The antibody covered a stretch of β-strands on a DUF35 domain-containing protein, where nonpolar side chains lay among serines, threonines and glutamines, together with a neighbouring acidic loop. All structures and outcomes here came from a predictive model, and none was measured in a laboratory.

Target: MTVARFWRKIPQRYNLVGTKCETCGRHFFPPRTFCPDCRRNGKIVDHKFAGFGTIVTYSVIQTEPDQFASPGPYVLAIIKLDEGPQMTSQIICDPKDVKIGMRVRSVFRRIATDGESGIIHYGTKFVPVE

Starting Fv: VH: QVQLVQSGAEVKKPGASVKVSCKAFGYTFTDAYIHWVRQAPGQGLEWVGWINANSGKTNYAQKFQGRVTMTRDTSISTAYMELSRLRSDDTAVYYCARALLGFFTRFQLDYWGQGTMVTVSS VL: DIQMTQSPSSVSASVGDRVTIACRASQSISFLLNWYQQRPGKAPQLLIYAAIGLASGVPSRFSGSGSGTDFTLTINSLQPEDFATYYCQQAYTSTWTFGGGTKLEIK

Structure prediction before any mutation:
């Protein structure tokens, strides 16, 4: 049987909800339905991540010429959550301040553009802890 | 449901032009780029370029500069790719694909059209 | 333009196997690398974004890793629907490029 096993886009990154195996303590984001380490002995439960992590790597994205209303350069990063899993997100900070190893925490942000008709984005982003 | 629906197959002679359409459904057309990617029979994927459906600005792969024109009509949520001075090695399936305009989502092609076969033969 | 090199170009495997596909960029692309799956006669579909992110609806047996120039797609416990061609693609520069593809065939 050839069945497409693509999951729908899920707003779990808005709520930072993944899973945890209660047998070995390993955490998963995006969520998994089984534990690869424990297999049949695993017990998967939902887990809301605390929202703290560390920048593993980042890229400073320059404003493209066609992004007239863009607020300037911005930071995308891979973040290792304290529970172990990695994820990607925007870091809301001055790009000059970003560095590998930087501590970050999640925030829910309405991202407003300058007073003109712009795209308003909602979701979980990360900011420096300090 | 997001969907991109392309125009039907085309057979062209060398030296002619072809214009492929890509109609968008299930999202706000002007919130995205439309990228064009082609695939010659039995070959890999080759990026042709994009159009910003909001601004109408374009960016083309160097190989296609001067031969490709991408346009869109926001009133019917449709993007177009026109390739001129066709030659036999332009024979390929031409796909349109969406990248949202978001800070993060602009870096990925999350939905693809079904493809349009363009055959160039004498 | 950034050259994207995939290896192997093809691989034969059995249902249940673990498969690893490599993608190398000719210069650093940070983590702005995507993976696409293309089944025979079908359009490509987004599988992995930003090196590690699973696209919507993608099973957890798929994973991506790497940054800089070296990237890996791993498929744990192959299923029959996973026999397809896989493409990497960099989104780091203004001109995007795809790898040559890796065809995954049933043994």
């Amino acid at each position: 049987m050839t069945v497409a096993r693509f999951w729908r886009k899920i707003p779990q990154r808005y709520n930072l909800v993944g899973t945890k195996c209660e047998t070995c303590g390993r955490h998963f984001f995006p969520p998994r339905t089984f534990c690869p380490d424990c297999r049949r002995n695993g017990k998967i439960v939902d887990h809301k991540f605390a929202g703290f992590g560390t920048i593993v790597t980042y890229s400073v994205i320059q404003t493209e010429p066609d992004q007239f209303a863009s607020p300037g350069p911005y930071v995308l990063a891979i973040i290792k959550l304290d529970e172990g899993p990695q994820m990607t997100s925007q870091i809301i900070c001055d790009p000059k301040d970003v560095k590998i190893g930087m501590r970050v925490r999640s925030v829910f942000r309405r991202i407003a553009t300058d007073g003109e008709s712009g795209i308003i984005h909602y979701g979980t982003k990360f900011v420096p802890v300090e | 449901q997001v969907q991109l629906v392309q125009s039907g197959a085309e057979v062209k002679k060398p030296g002619a032009s072809v214009k492929v359409s890509c109609k968008a459904f299930g999202y706000t057309f002007t919130d995205a780029y439309i990228h064009w990617v082609r695939q010659a029979p039995g070959q890999g994927l080759e990026w042709v370029g994009w159009i910003n459906a909001n601004s109408g600005k374009t960016n083309y792969a160097q190989k296609f500069q001067g031969r490709v024109t991408m346009t869109r009509d926001t009133s019917i949520s449709t993007a177009y790719m026109e390739l001129s001075r066709l030659r036999s090695d332009d024979t390929a399936v031409y796909y349109c694909a969406r990248a949202l305009l978001g800070f993060f989502t602009r870096f990925q092609l999350d939905y693809w059209g079904q493809g349009t076969m363009v055959t160039v033969s004498s | 333009d950034i050259q994207m090199t995939q290896s192997p170009s093809s691989v034969s495997a059995s249902v249940g196997d673990r498969v690893t596909i490599a993608c190398r960029a000719s210069q650093s692309i940070s983590f702005l690398l995507n993976w696409y799956q293309q089944r025979p006669g079908k359009a490509p579909q987004l599988l992995i974004y930003a090196a590690i992110g699973l696209a919507s609806g993608v099973p957890s047996r798929f994973s991506g890793s790497g940054s800089g120039t070296d990237f890996t797609l791993t498929i744990n416990s192959l299923q029959p629907e996973d026999f397809a061609t896989y493409y990497c693609q960099q989104a780091y520069t203004s001109t995007w490029t795809f790898g040559g593809g890796t065809k995954l065939e049933i043994k």

HC and LC mark the antibody's heavy- and light-chain residues, numbered sequentially along each chain; unmarked residues belong to the target. Initially, CDR-H2 met Asp66 in the loop, while CDR-H3, CDR-L1 and CDR-L2 lay against the strands. Each design was made from the best so far, called the incumbent, and its mutations were carried forward only if it outranked that parent.

## Design 1

The first design had glutamine in place of HC Tyr33, tryptophan in place of HC Phe103 and histidine in place of LC Ile52. HC Tyr33 had grazed Asp66, HC Phe103 had met Tyr74 and Gln90, and LC Ile52 had covered Ile78, Gln86, Met87 and Thr88. Predicted binding was reduced. In a shifted pose, the tryptophan met Phe68 and Tyr74, the glutamine made no lasting contact, and the histidine kept only Ile78. Lost CDR-L2 packing may have mattered, but no mutation could be blamed individually.

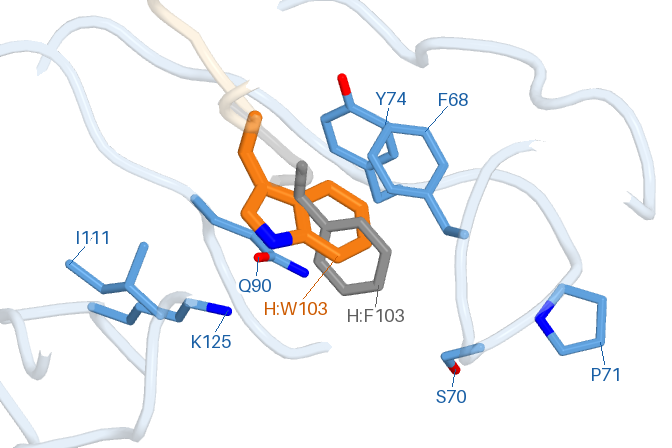
Tryptophan (orange) in place of HC Phe103 (gray), with target residues including Phe68, Tyr74 and Gln90 in blue. Dashes in these pictures mark polar contacts in a single prediction; some don't hold up in repeat predictions, and the text doesn't count them.

## Design 2

Leucine went in place of HC Phe107, a CDR-H3 residue that had rested on Ile61 and Leu76. The mutation was predicted to be tolerated. The pose moved and leucine only brushed Leu76, so the contacts did not explain this tolerance.

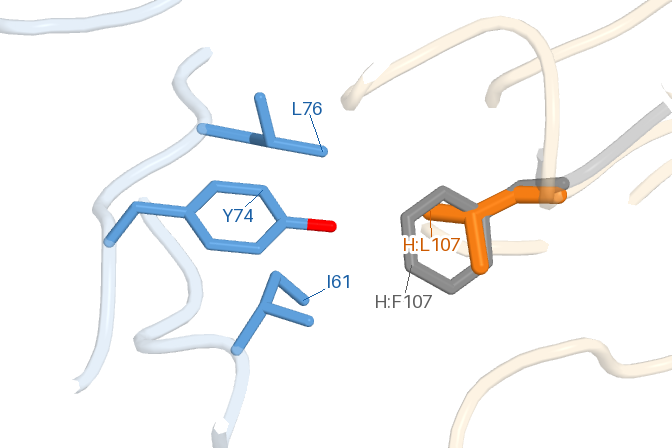
Leucine in place of HC Phe107, with Ile61, Tyr74 and Leu76.

## Design 3

This design combined asparagine in place of HC Phe103, tryptophan in place of framework LC Tyr49 and glutamate in place of LC Ser56. The phenylalanine had contacted Tyr74 and Gln90, the tyrosine had skimmed Thr88, and the serine had lacked a steady partner. Predicted binding was essentially unchanged. With a shift in pose, asparagine kept Tyr74 and hydrogen-bonded to Ser70 and Gln90, tryptophan leaned on Thr88, and glutamate grazed Arg5 and Phe6. These contacts perhaps offset the lost ring.

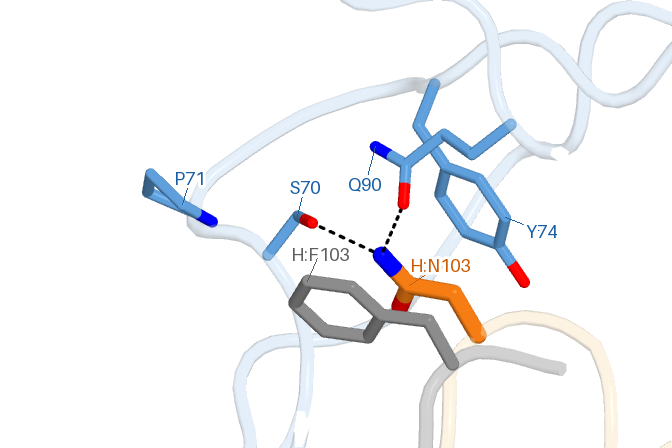
Asparagine in place of HC Phe103, with Ser70, Tyr74 and Gln90.

## Design 4

In CDR-H2, histidine stood in place of HC Ser55, which had lightly touched Asp66. By the model, binding was about as likely as before. The pose adjusted, and histidine hydrogen-bonded to Asp66 and met Phe68, gains possibly cancelled by the cost of stripping water from polar groups.

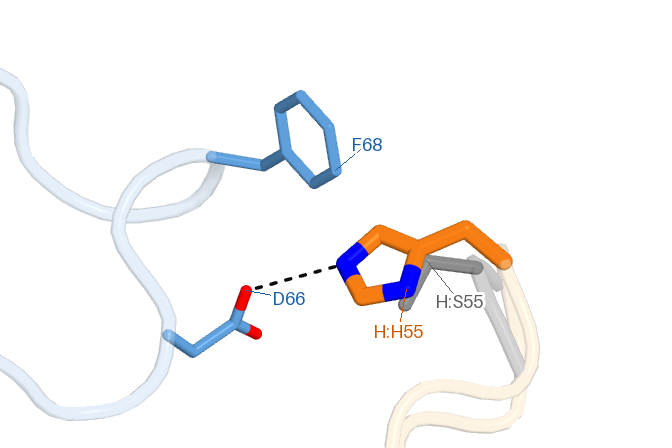
Histidine in place of HC Ser55, with Asp66 and Phe68 and the old binder overlaid on the new pose.

## Design 5

Proline was put in place of HC Phe103, which had packed against Tyr74 and Gln90 and made a backbone hydrogen bond to Tyr74. This was a better predicted binder and became the incumbent. The pose shifted, preserving both Tyr74 interactions but losing Gln90. Because proline restricts backbone rotation, it may have held CDR-H3 in a suitable shape.

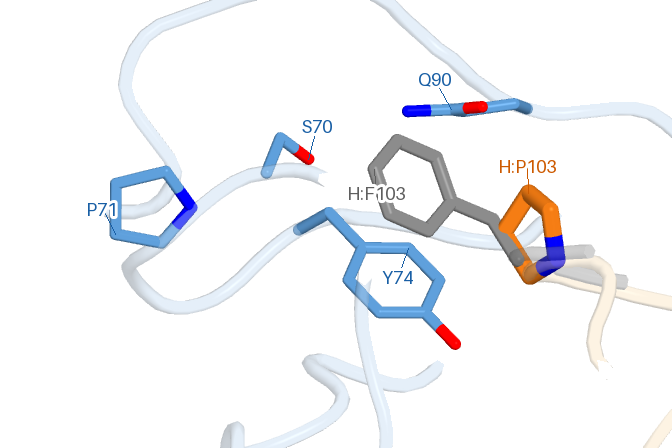
Proline in place of HC Phe103, with Tyr74 and Gln90.

## Design 6

CDR-L1 received valine in place of LC Phe31 and isoleucine in place of LC Leu32. The phenylalanine had spanned Thr57, Tyr58, Leu76, Ala77 and Ile78, while the leucine had grazed Ser59 and Ile61. The pair was expected to reduce affinity. Valine reached only Ile78, and new packing by the isoleucine on Ile61 and LC Ser30 on Ser59 apparently could not replace the broad ring.

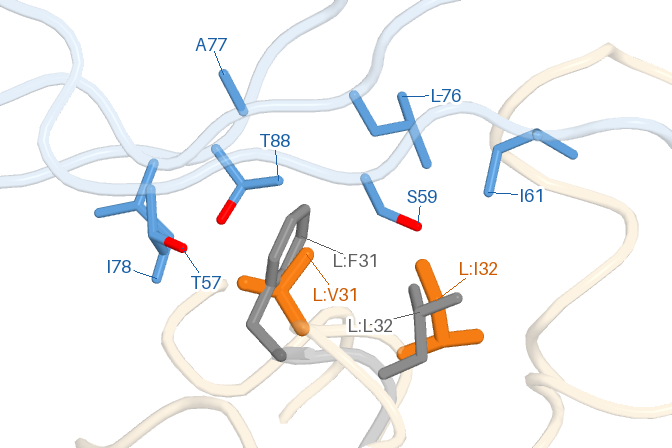
Valine in place of LC Phe31 and isoleucine in place of LC Leu32, with Ile61, Leu76 and Ile78.

## Design 7

Next came phenylalanine in place of LC Ile52, the CDR-L2 residue over Ile78, Gln86, Met87 and Thr88. The design was less likely to bind, by the model. The ring kept all but Thr88, and HC Tyr33 gained a hydrogen bond to Asp66. A branched aliphatic side chain probably fitted here better than a flat ring.

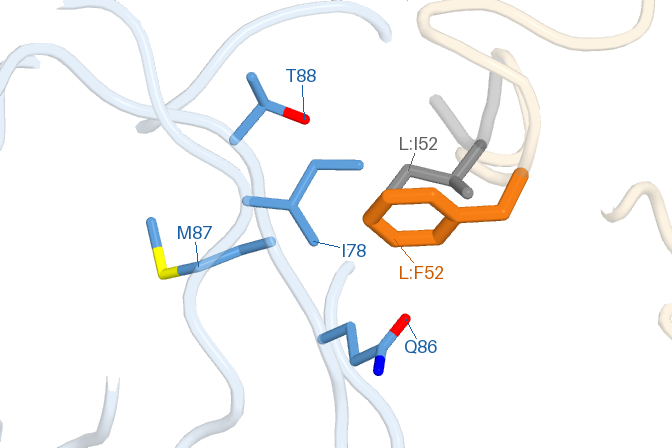
Phenylalanine in place of LC Ile52, with Ile78, Gln86, Met87 and Thr88.

## Design 8

Glycine went in place of LC Ser30, which had hydrogen-bonded from CDR-L1 to the Tyr58 backbone. The mutation was predicted to be damaging. Glycine merely brushed Ser59, although LC Phe31 gained Thr88. The missing hydrogen bond, or a looser loop, could account for the decline.

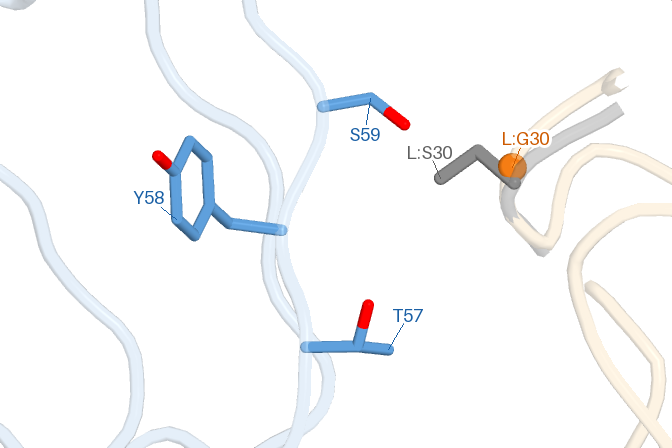
Glycine in place of LC Ser30, with Thr57, Tyr58 and Ser59.

## Design 9

Tryptophan was tried in place of HC Phe107, which had lain against Ile61 and Leu76. The result was a poorer predicted binder. The pose moved and only the Ile61 contact survived, suggesting that the larger ring could not settle against both residues.

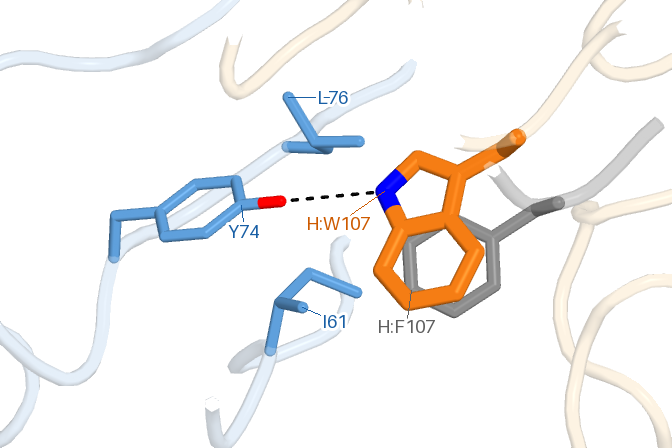
Tryptophan in place of HC Phe107, with Ile61, Tyr74 and Leu76.

## Design 10

CDR-H3 took aspartate in place of HC Leu101, which had scarcely reached Gln67. Predicted binding stayed about the same. Aspartate only skimmed Gln67 and Phe68, so its charge probably remained in water.

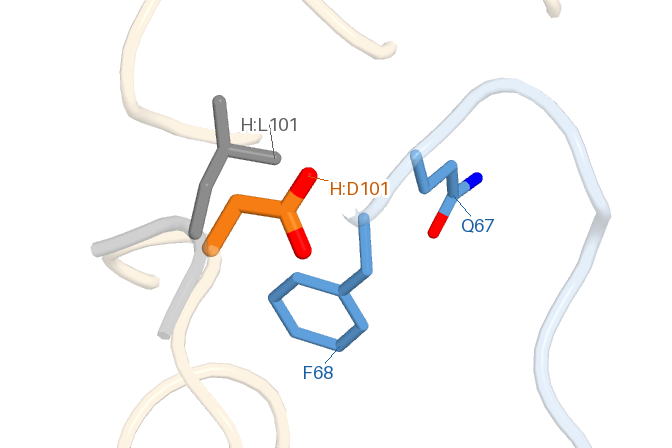
Aspartate in place of HC Leu101, with Gln67 and Phe68.

## Design 11

Threonine appeared both in place of HC Leu101, which had grazed Gln67, and in place of LC Ser30, which had bonded to the Tyr58 backbone. Predicted binding improved, giving a new incumbent. HC Thr101 had no steady partner, whereas LC Thr30 hydrogen-bonded to Ser59 and packed against it, plausibly helped by its extra methyl group. HC Phe104 also gained Ser89, and LC Ser67 reached Thr57.

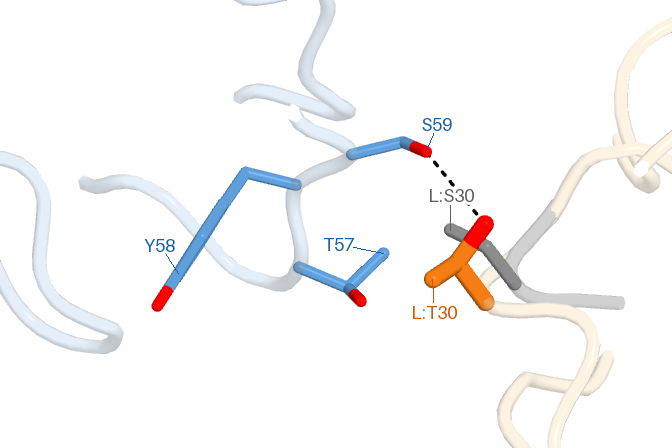
Threonine in place of LC Ser30, with Thr57, Tyr58 and Ser59.

## Design 12

Serine returned in place of LC Thr30, the partner of Ser59, while HC Thr101 stayed. This reversal was expected to reduce affinity. Serine bonded to the Tyr58 backbone again, and LC Ser67 lost Thr57. The comparison isolated a benefit from LC Thr30, likely its ability to pack and hydrogen-bond at once.

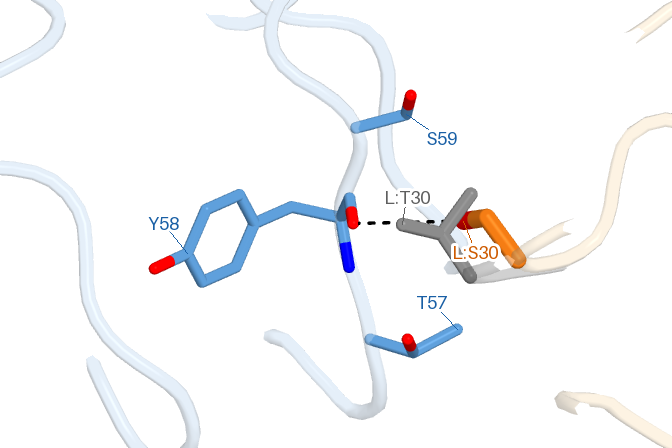
Serine in place of LC Thr30, with Thr57, Tyr58 and Ser59.

## Design 13

Three mutations came together: aspartate in place of HC Gly102, valine in place of HC Phe104 and phenylalanine in place of LC Gly53. Neither glycine had made a lasting contact, while HC Phe104 had covered Leu76, Thr88 and Ser89. By the model, the design was more likely to bind, and it became the incumbent.

Valine kept those partners and added Gln90, and aspartate grazed Ile111. LC Phe53 spread across Ile78, Gln86, Met87 and Thr88, taking the last three from LC Ile52. Elsewhere, CDR-H2 gained contacts with Asp66, and LC Phe31 reached Ser59. Surface buried by the new ring may have helped, though the three contributions were not separated.

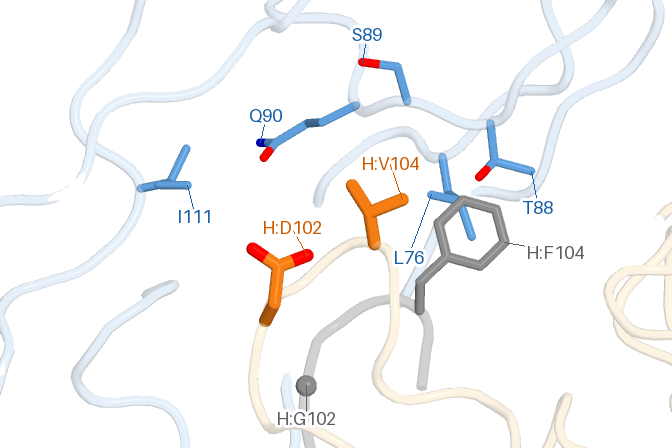
Valine in place of HC Phe104 and aspartate in place of HC Gly102, with Leu76, Thr88, Gln90 and Ile111.

## Design 14

In CDR-L3, glutamine stood in place of LC Ser94, which had no regular contact with the target. The mutation was predicted to be neutral. Glutamine just reached Glu64 and Pro65, presumably too lightly to matter.

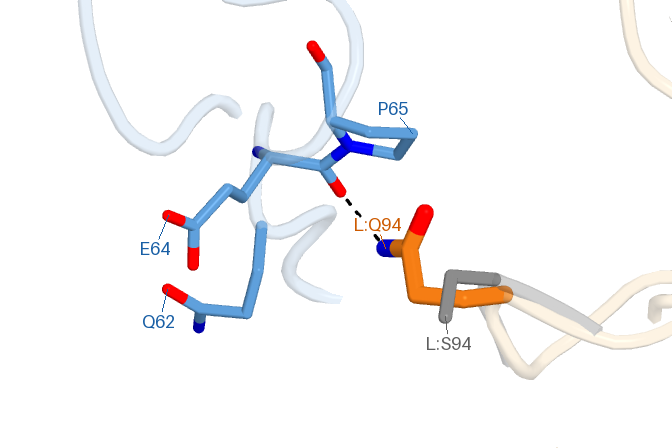
Glutamine in place of LC Ser94, with Gln62, Glu64 and Pro65.

## Design 15

Asparagine went in place of LC Phe31, whose ring had bridged two strands, from Thr57 to Ser59 and from Leu76 to Ile78. Predicted binding was greatly reduced. The model could not place the antibody reliably, leaving the new contacts unknown. A small polar amide was probably unable to cover this largely nonpolar patch.

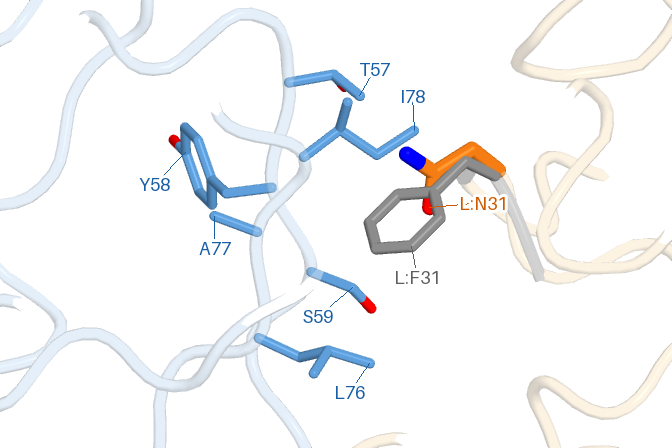
Asparagine in place of LC Phe31, overlaid on the earlier pose, with Thr57 to Ser59 and Leu76 to Ile78.

## Design 16

This design carried valine in place of HC Arg106, which had brushed Tyr74, and threonine in place of LC Phe31, which had bridged the two strands. It was a far poorer predicted binder. The antibody adopted a different pose, with valine against Phe68 and threonine hydrogen-bonded to Ser59. Loss of the ring was the likelier cause, given Design 15, although the valine may have contributed.

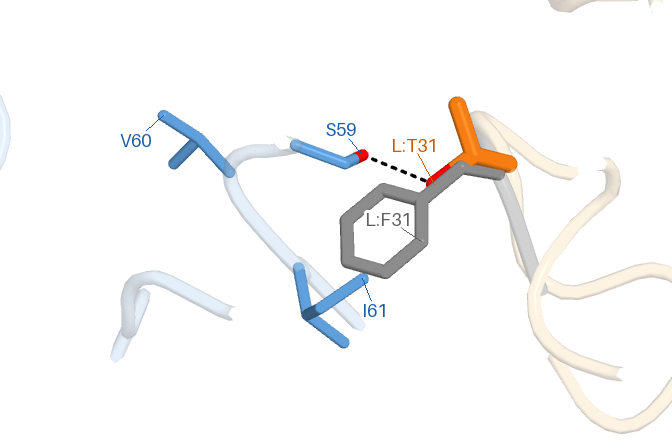
Threonine in place of LC Phe31, with Ser59, Val60 and Ile61 and the old binder overlaid on the new pose.

## Design 17

Serine in place of LC Thr30 was paired with lysine in place of LC Phe53. The threonine had engaged Ser59, and the phenylalanine had covered Ile78, Gln86, Met87 and Thr88. The combination was predicted to be damaging. Serine only grazed Tyr58 and Ser59. Lysine hydrogen-bonded to the backbones of Phe29 and Gln86 but lost Ile78 and Thr88. Since the same serine had been unfavorable in Design 12, lysine's share remained uncertain.

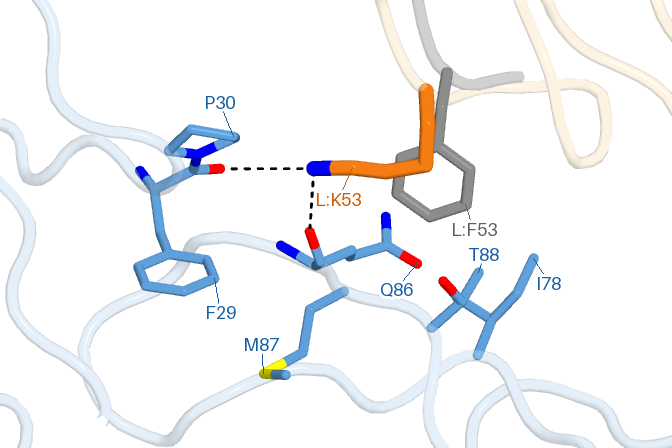
Lysine in place of LC Phe53, with Phe29, Ile78, Gln86, Met87 and Thr88.

## What the target asked of a binder

Design 13 was the best overall, a far better predicted binder than the start, with a confidently modelled interface. Its mutated residues were HC Thr101, HC Asp102, HC Pro103, HC Val104, LC Thr30 and LC Phe53.

Final Fv: VH: QVQLVQSGAEVKKPGASVKVSCKAFGYTFTDAYIHWVRQAPGQGLEWVGWINANSGKTNYAQKFQGRVTMTRDTSISTAYMELSRLRSDDTAVYYCARALTDPVTRFQLDYWGQGTMVTVSS VL: DIQMTQSPSSVSASVGDRVTIACRASQSITFLLNWYQQRPGKAPQLLIYAAIFLASGVPSRFSGSGSGTDFTLTINSLQPEDFATYYCQQAYTSTWTFGGGTKLEIK

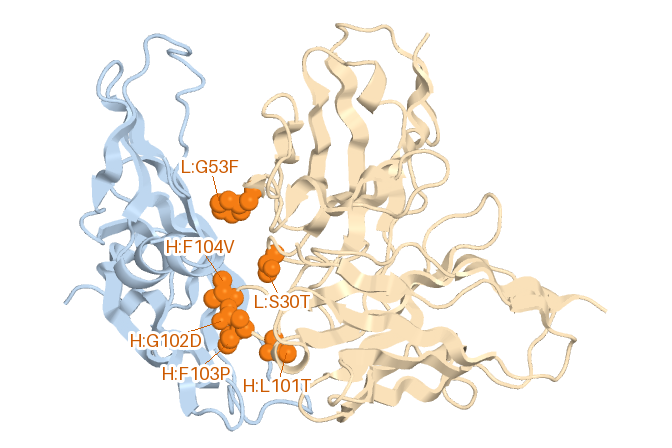
The final complex, with the target pale blue, the binder pale orange and side chains that differ from the start as orange spheres.

Above all, the predictions favored an aromatic ring at LC 31, lying across the strands that carry Tyr58 and Leu76. Around it they preferred threonine at LC 30 for Ser59 and isoleucine at LC 52 for Ile78. Phenylalanine at LC 53 and valine at HC 104, both against Thr88, were supported as parts of a combination. In CDR-H3, proline suited HC 103 beside Tyr74, and phenylalanine or leucine served at HC 107. The polar side chains of HC Asn52, HC Ser55 and HC Lys57 met Asp66.

The predictions argued against small or polar residues at LC 31, glycine at LC 30, and extra bulk at LC 52 or HC 107. Glancing contacts at the rim and additional hydrogen bonds alone offered little; the model favored closely fitted, mostly nonpolar packing across the strands.